# Designing a minibinder for high molecular weight rubredoxin

The target is high molecular weight rubredoxin from the Terrabacteria group, possibly just one domain of it.

Target sequence: MDLEAKKKVLRSFTYGLYILTAQDGEEVAAGTVNWVTQASFQPPLIALGVKAESRLHALIERTGKLCLMTLAHDQKGIAQDFFKPTTREGDRLNGHPFAPSPTFGLPLLTELPYWLEAEVRHLYKGGDHSLVVAQVVEAGVRYEARPLVMWDTGWFYGG

Starting binder: GVYEFINFKDGSYAFYIEVDYNDDDDDEDITVYVDGYYDANTGEFYPEAYDANGYEEVDIDLDDLLDALDLDDVDELIAYLAAN

Predicted complex (target, then binder):
Amino acid sequence: MDLEAKKKVLRSFTYGLYILTAQDGEEVAAGTVNWVTQASFQPPLIALGVKAESRLHALIERTGKLCLMTLAHDQKGIAQDFFKPTTREGDRLNGHPFAPSPTFGLPLLTELPYWLEAEVRHLYKGGDHSLVVAQVVEAGVRYEARPLVMWDTGWFYGG
Amino acid sequence: GVYEFINFKDGSYAFYIEVDYNDDDDDEDITVYVDGYYDANTGEFYPEAYDANGYEEVDIDLDDLLDALDLDDVDELIAYLAAN
């Protein structure tokens, strides 16, 4: 296989940017992700890639629950803050305010415009990321905003 | 190989790489995934590393990573990551 061509093709994909959270008791994890898509209308399914060796993966696998939030176009700095390990200080994760989500009590960052809660329906462990298929069970709009697009950041994740 | 490299405007960077690492205790090469963040504001390095075969956590600091990649310093690491 032509490795340079593979890298270029896989990096040609377009993505949004999102914050993924999970929680089990006092264990909390939050991270920036981009491998996210809608996968079905009825039932409303999403599919996402989650690093197999991560706190997020461990908590999602163990609880079957996740919260996913869309970053707005002007929130690149928030995206950067969630490439760091998760630290909780009171009602803040990595310095950002959060509240419990209404269905599962998961960390919901209150600065972000769109959010959903989902239950895992399938988890495929085929590589360095697991493919998580989850059913949306609740969603909300805090405010209307253009989403952050990864192409506009100059970042890449893939190849 | 290099799976992720993000060079932030403040000089911080994030990366996700696969590297061959010699464990000094066992004198054996193992394949390790390193999910790292360097904070240019504090100078702190946040490595999370895992043995690819068993997915067990491996303790790697910045010097270990530089040695595994045969690099002298952070500037060379950034160049390696960017050349992916």

All structures and binding outcomes here are computational estimates, and none has been measured.

## Phe8→Tyr/Tyr50→Glu/Tyr55→Lys

This candidate scores below the starting design, which remains the baseline. Originally, Phe8 on strand 1 rests against target Gln80, Phe83 and Trp155, while Tyr50 and Tyr55 touch target Glu53. The candidate has no reliable placement. A hydroxyl may suit the aromatic patch poorly, and Glu50 may repel target Glu53.

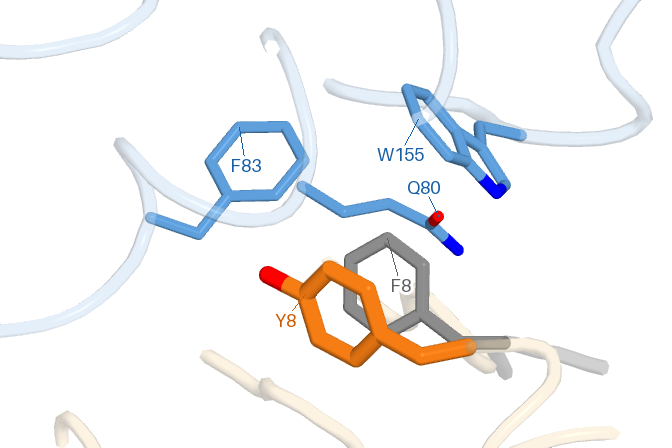
Phe8→Tyr beside target Gln80, Phe83 and Trp155, with the old side chain gray, the new one orange and target residues blue. Throughout, dashed lines are the polar contacts of just the one model drawn; the text counts only contacts that most of the models share.

## Tyr3→Ile/Asp10→Tyr/Asp39→Trp

The predicted effect is negative. In the baseline, Tyr3 hydrogen-bonds to target Gly158 backbone to backbone, loop residue Asp10 hydrogen-bonds to target Gln80, and Asp39 forms a salt bridge with target Lys84. Trading both carboxylates for bulky rings plausibly explains why no clear binding mode emerges.

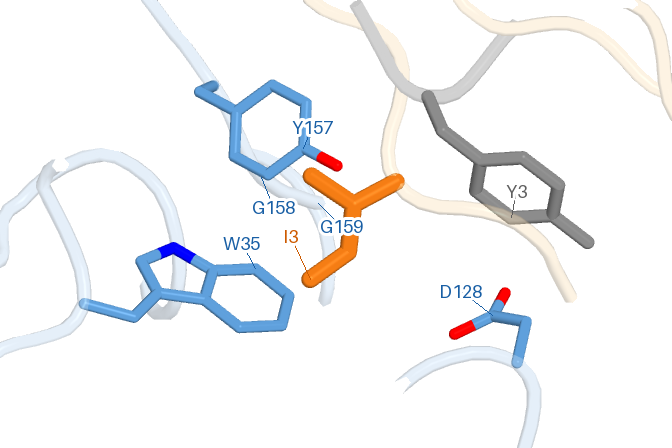
Tyr3→Ile on the earlier pose, near target Asp128, Tyr157 and Gly158.

## Tyr37→Trp/Tyr46→Glu

Together, these substitutions are predicted to weaken binding. Tyr37 on strand 3 does two jobs, hydrogen-bonding to target Gln80 and leaning on target Phe83 and Lys84. Tyr46 on strand 4 covers target Pro85. The new pose is uncertain, but tryptophan lacks the hydroxyl and glutamate offers proline little nonpolar surface.

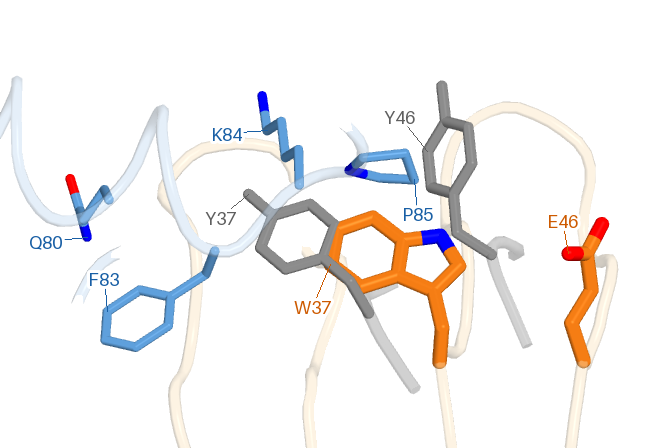
Tyr37→Trp/Tyr46→Glu with target Gln80, Phe83, Lys84 and Pro85.

## Asn7→Gln/Tyr50→Leu

This pair scores above the baseline and replaces it. Position 7 has no stable target contact before or after, and Leu50 on strand 4 lies against target Glu53 as the tyrosine did. Binder Glu48 gains a salt bridge to target Lys51 and Tyr3 reaches target Gly159, while Tyr55 leaves target Glu53. The smaller leucine may let its neighbors settle, though neither substitution is tested alone.

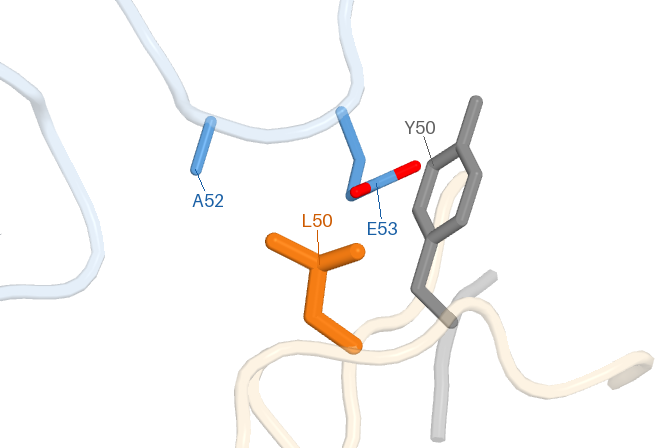
Tyr50→Leu next to target Ala52 and Glu53.

## Tyr3→Leu/Glu4→Asp

Predicted binding is essentially unchanged, so the baseline stays. The pose shifts: position 3 exchanges target Gly158 and Gly159 for Asp128, and the shorter Asp4 only grazes target Tyr157, which Glu4 rested against. Binder Phe5 and Gln7 gain backbone hydrogen bonds to target Gly158 and Phe156, but Asp35 loses its packing against target Lys51. Gains and losses appear to cancel.

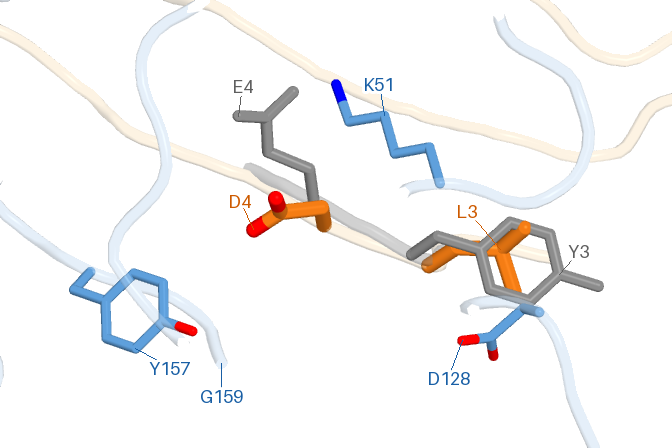
Tyr3→Leu/Glu4→Asp near target Lys51, Asp128, Tyr157 and Gly159, with the old binder overlaid on the new pose.

## Tyr37→His/Tyr46→Glu

The candidate scores far below the baseline and cannot be docked with confidence. Histidine is shorter than tyrosine and may fail to span target Gln80, Phe83 and Lys84. However, Glu46 again replaces the ring over target Pro85, so it could account for both this loss and the one with Trp37.

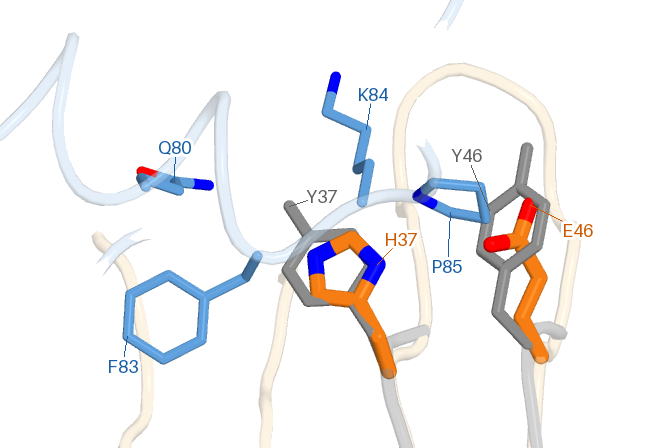
Tyr37→His/Tyr46→Glu on the earlier pose, beside target Gln80, Phe83, Lys84 and Pro85.

## Glu4→Asp/Phe5→Ile/Tyr37→Arg

Here the predicted effect is strongly negative, with no dependable pose. Asp4 was tolerated alongside Leu3, so suspicion falls on the others. Ile5 removes the ring that meets target Phe156, and Arg37 puts a positive charge where tyrosine lay against target Lys84.

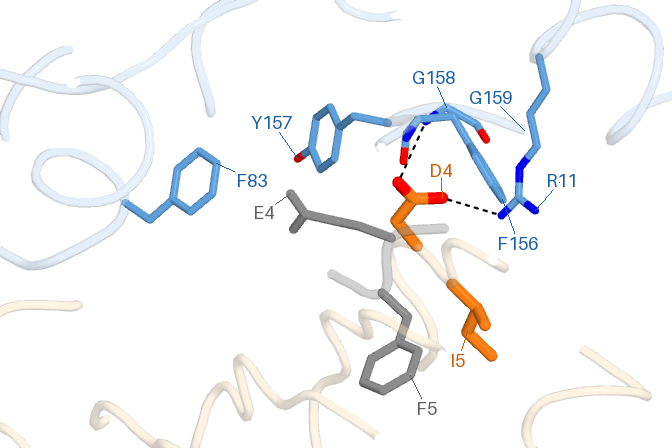
Glu4→Asp/Phe5→Ile near target Phe156, Tyr157 and Gly158.

## Asp29→Ile/Tyr46→Leu/Glu48→Asp

These substitutions are predicted to strengthen binding, and all three enter the baseline. Leu46 keeps the contact with target Pro85 and adds Lys84, suggesting that a nonpolar side chain suffices without a ring. Position 48 switches its salt bridge from target Lys51 to Arg55 and also touches Pro85.

As the pose shifts, binder Glu4 takes over target Lys51, and Phe5 replaces Tyr3 as the backbone partner of target Gly158. Position 29 has no lasting target contact in either form.

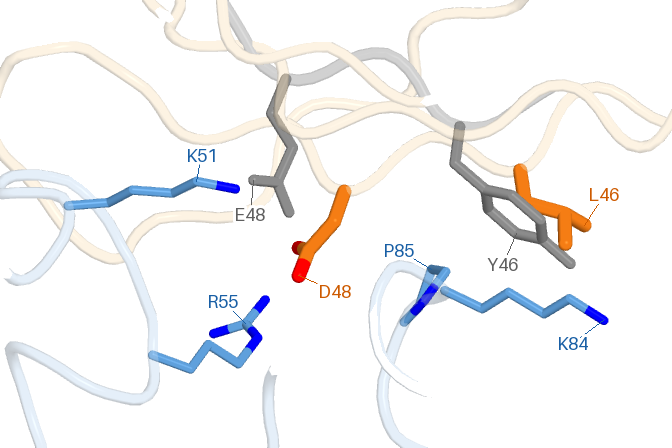
Tyr46→Leu/Glu48→Asp among target Lys51, Arg55, Lys84 and Pro85.

## Gln7→Ile/Tyr37→Asp/Leu50→Val

This combination scores well below the baseline. Gln7 by now lies against target Phe156 and pairs with its backbone, while Leu50 touches target Ser54. The candidate's placement is unresolved. Valine shortens the reach at position 50, and Asp37 strips the ring from target Phe83, probably a costly change.

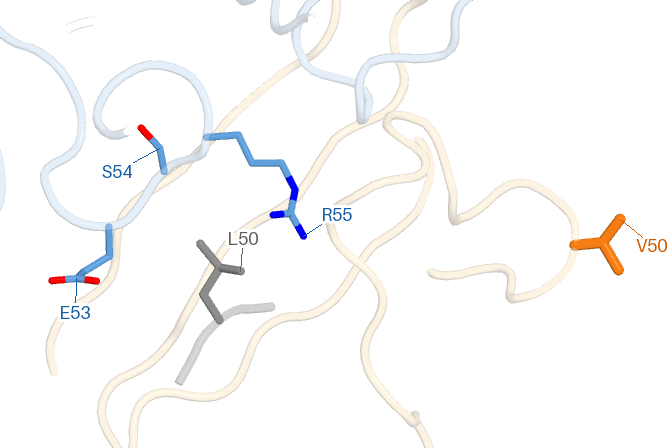
Leu50→Val on the earlier pose, near target Glu53, Ser54 and Arg55.

## Glu4→Arg/Tyr33→Leu

Binding is predicted to weaken sharply, and no convincing complex forms. Arg4 turns the salt bridge with target Lys51 into a likely repulsion. Leu33 also removes the strand 3 ring that rests on target Glu53, so charge reversal may not be the only cause.

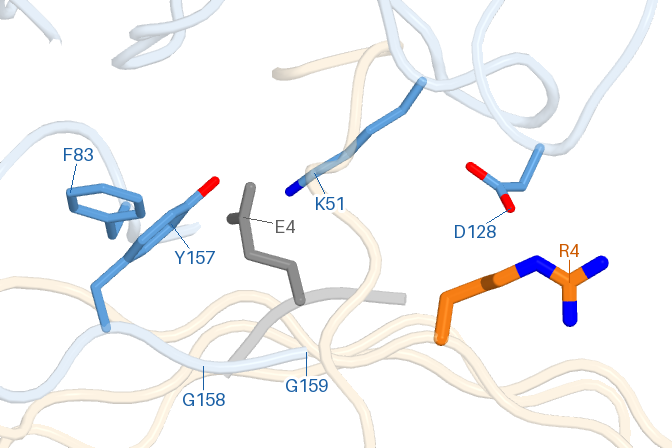
Glu4→Arg on the earlier pose, near target Lys51, Asp128 and Tyr157.

## Glu4→Val/Ser12→Asp/Asp48→Pro

The predicted effect is large and negative, leaving the pose in doubt. Val4 and Pro48 cannot form the salt bridges to target Lys51 and Arg55, and proline may also distort strand 4. Ser12 only brushes target Gln80, so its replacement is harder to judge.

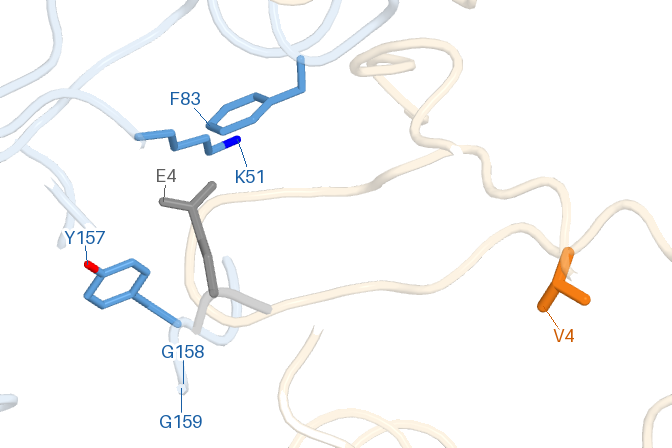
Glu4→Val on the earlier pose, with target Lys51, Phe83 and Tyr157.

## Phe5→Ser/Asp10→Gln

With these two, the design scores far below the baseline and has no trustworthy pose. Serine could keep the backbone bond to target Gly158, but cannot cover target Phe156 as Phe5 does. Gln10 is longer than aspartate and uncharged, which may upset the hydrogen bond to target Gln80.

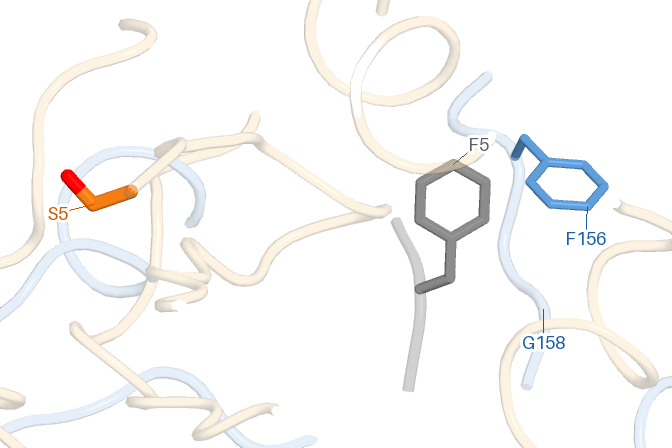
Phe5→Ser on the earlier pose, beside target Phe156 and Gly158.

## Ala14→Gly/Asn53→Glu/Tyr55→Phe

This candidate is predicted to bind much more weakly. Gly14 loses the methyl that touched target Phe83. Without the hydroxyl, loop position 55 gives up its hydrogen bond to target His57 and moves from target Ala58 to Glu53. Binder position 53 makes no consistent contact either way. The shifted pose also separates Phe5 from target Phe156, so small deletions may have distant effects.

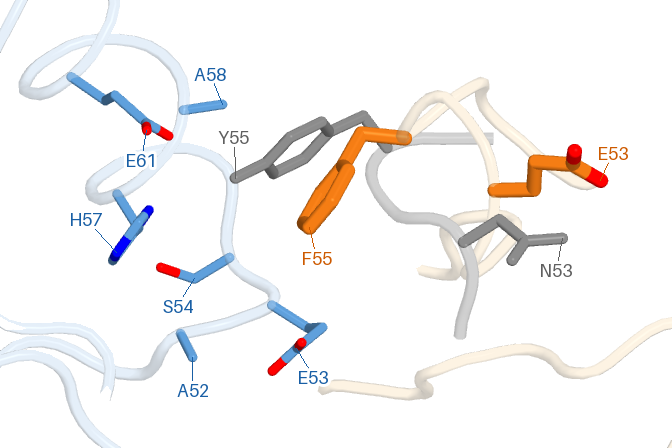
Tyr55→Phe/Asn53→Glu near target Glu53, His57, Ala58 and Glu61.

## Tyr16→Lys/Tyr33→Asn

The pair scores below the baseline. Tyr16 on strand 2 touches target Lys51 and His129 and hydrogen-bonds to the backbone of target Glu53. Lys16 retains only the Lys51 contact, while Asn33 still meets target Glu53. Binder Glu4 also loses its salt bridge to target Lys51, perhaps because a second positive charge now sits nearby.

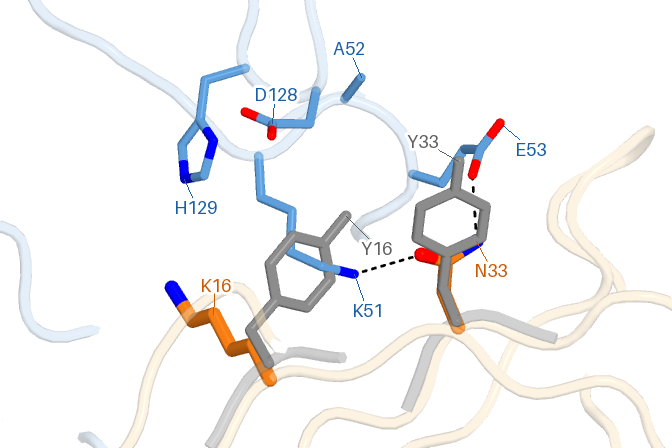
Tyr16→Lys/Tyr33→Asn with target Lys51, Glu53, Asp128 and His129.

## Glu4→Asn/Asp10→Gln/Ala52→Tyr

A strongly negative effect is predicted, with no well-defined binding mode. Asn4 lacks the charge that pairs with target Lys51, and Gln10 again alters the partner of target Gln80. Loop residue Ala52 scarcely reaches target Glu53, so the contacts say little about a tyrosine there.

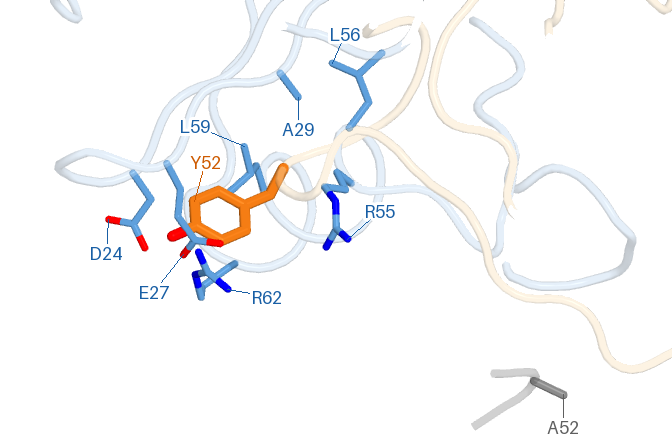
Ala52→Tyr on the earlier pose, near target Arg55, Leu56 and Leu59.

## Glu4→Val/Asn53→Arg

These substitutions score far below the baseline, and the binder's position becomes uncertain. Binder Asn53 has no persistent target contact, which points to the lost salt bridge between Glu4 and target Lys51 as the likelier cause, though an effect of Arg53 cannot be excluded.

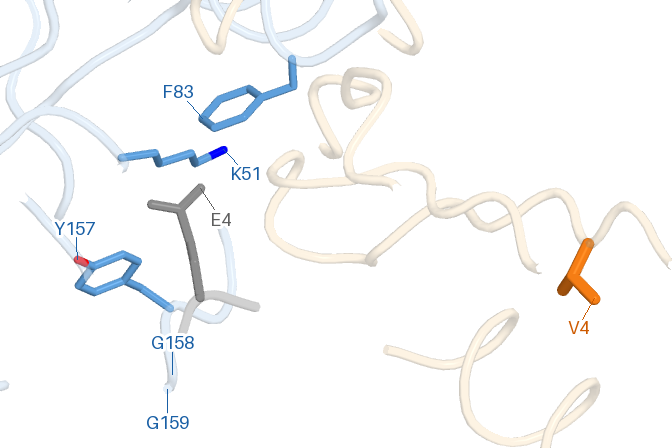
Glu4→Val on the earlier pose, near target Lys51, Tyr157 and Gly158.

## Pro47→Ala/Asp51→Arg

This pair is predicted to strengthen binding greatly and becomes the baseline. Direct contacts do little to explain it: before and after, binder positions 47 and 51 only skim target Pro85 and Glu53, respectively. Nearby, Leu50 gains contact with target Glu53, Asn53 makes a backbone hydrogen bond to it, and Tyr55 hydrogen-bonds to target Glu61. Removing proline may regularize strand 4, and arginine may relieve repulsion from target Glu53.

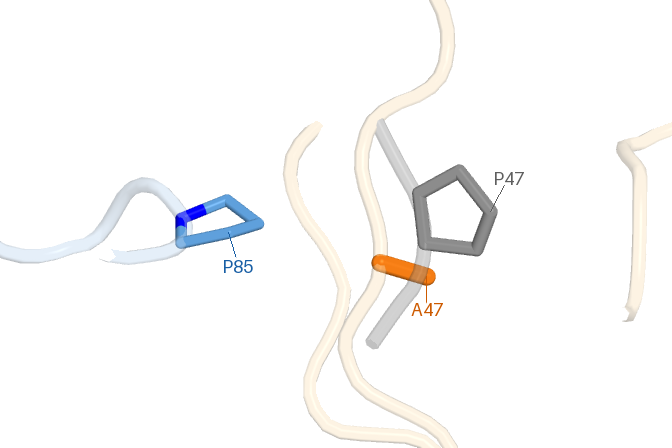
Pro47→Ala beside target Pro85.

## The resulting design

The best design scores far above the start and has a confidently predicted interface. It carries Asn7→Gln/Asp29→Ile/Tyr46→Leu/Pro47→Ala/Glu48→Asp/Tyr50→Leu/Asp51→Arg.

Final binder: GVYEFIQFKDGSYAFYIEVDYNDDDDDEIITVYVDGYYDANTGEFLADALRANGYEEVDIDLDDLLDALDLDDVDELIAYLAAN

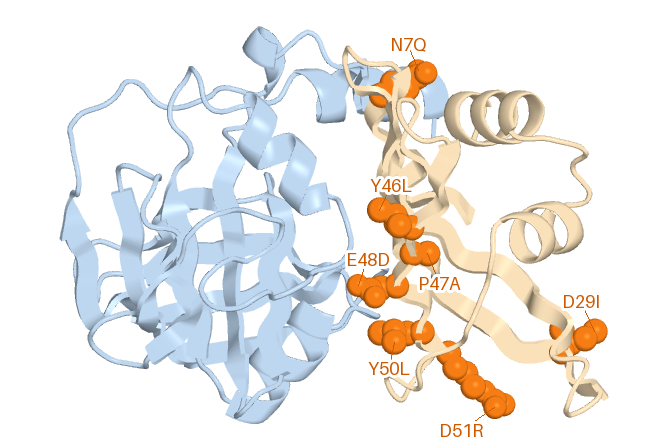
The final complex, with the target pale blue, the binder pale orange and substituted side chains as orange spheres.

## What the predictions favor

Since every candidate combines substitutions, preferences at single positions are inferences. The predictions favor a binder strand paired with the backbone of target Phe156 and Gly158, through positions 7 and 5, with an aromatic ring at 5. Binder Ile6, Phe8, Ala14 and Tyr37 supply nonpolar cover for target Phe83, with the first two also meeting Trp155. Leucine at 46 suits target Lys84 and Pro85.

Around that core, the favored polar groups are Glu4 and Asp35 for target Lys51, Asp10 and Tyr37 for target Gln80, and Asp48 and Glu57 beside target Arg55. Tyrosines at 16 and 55 combine packing with hydrogen bonds. Near target Glu53, the models prefer Leu50, with Ala47 and Arg51 along the same strand.

The changes to avoid, on these predictions, are removing the negative charge at binder position 4, replacing Phe5, Asp10 or Tyr37, putting lysine at 16, and placing glutamate at 46 or 50.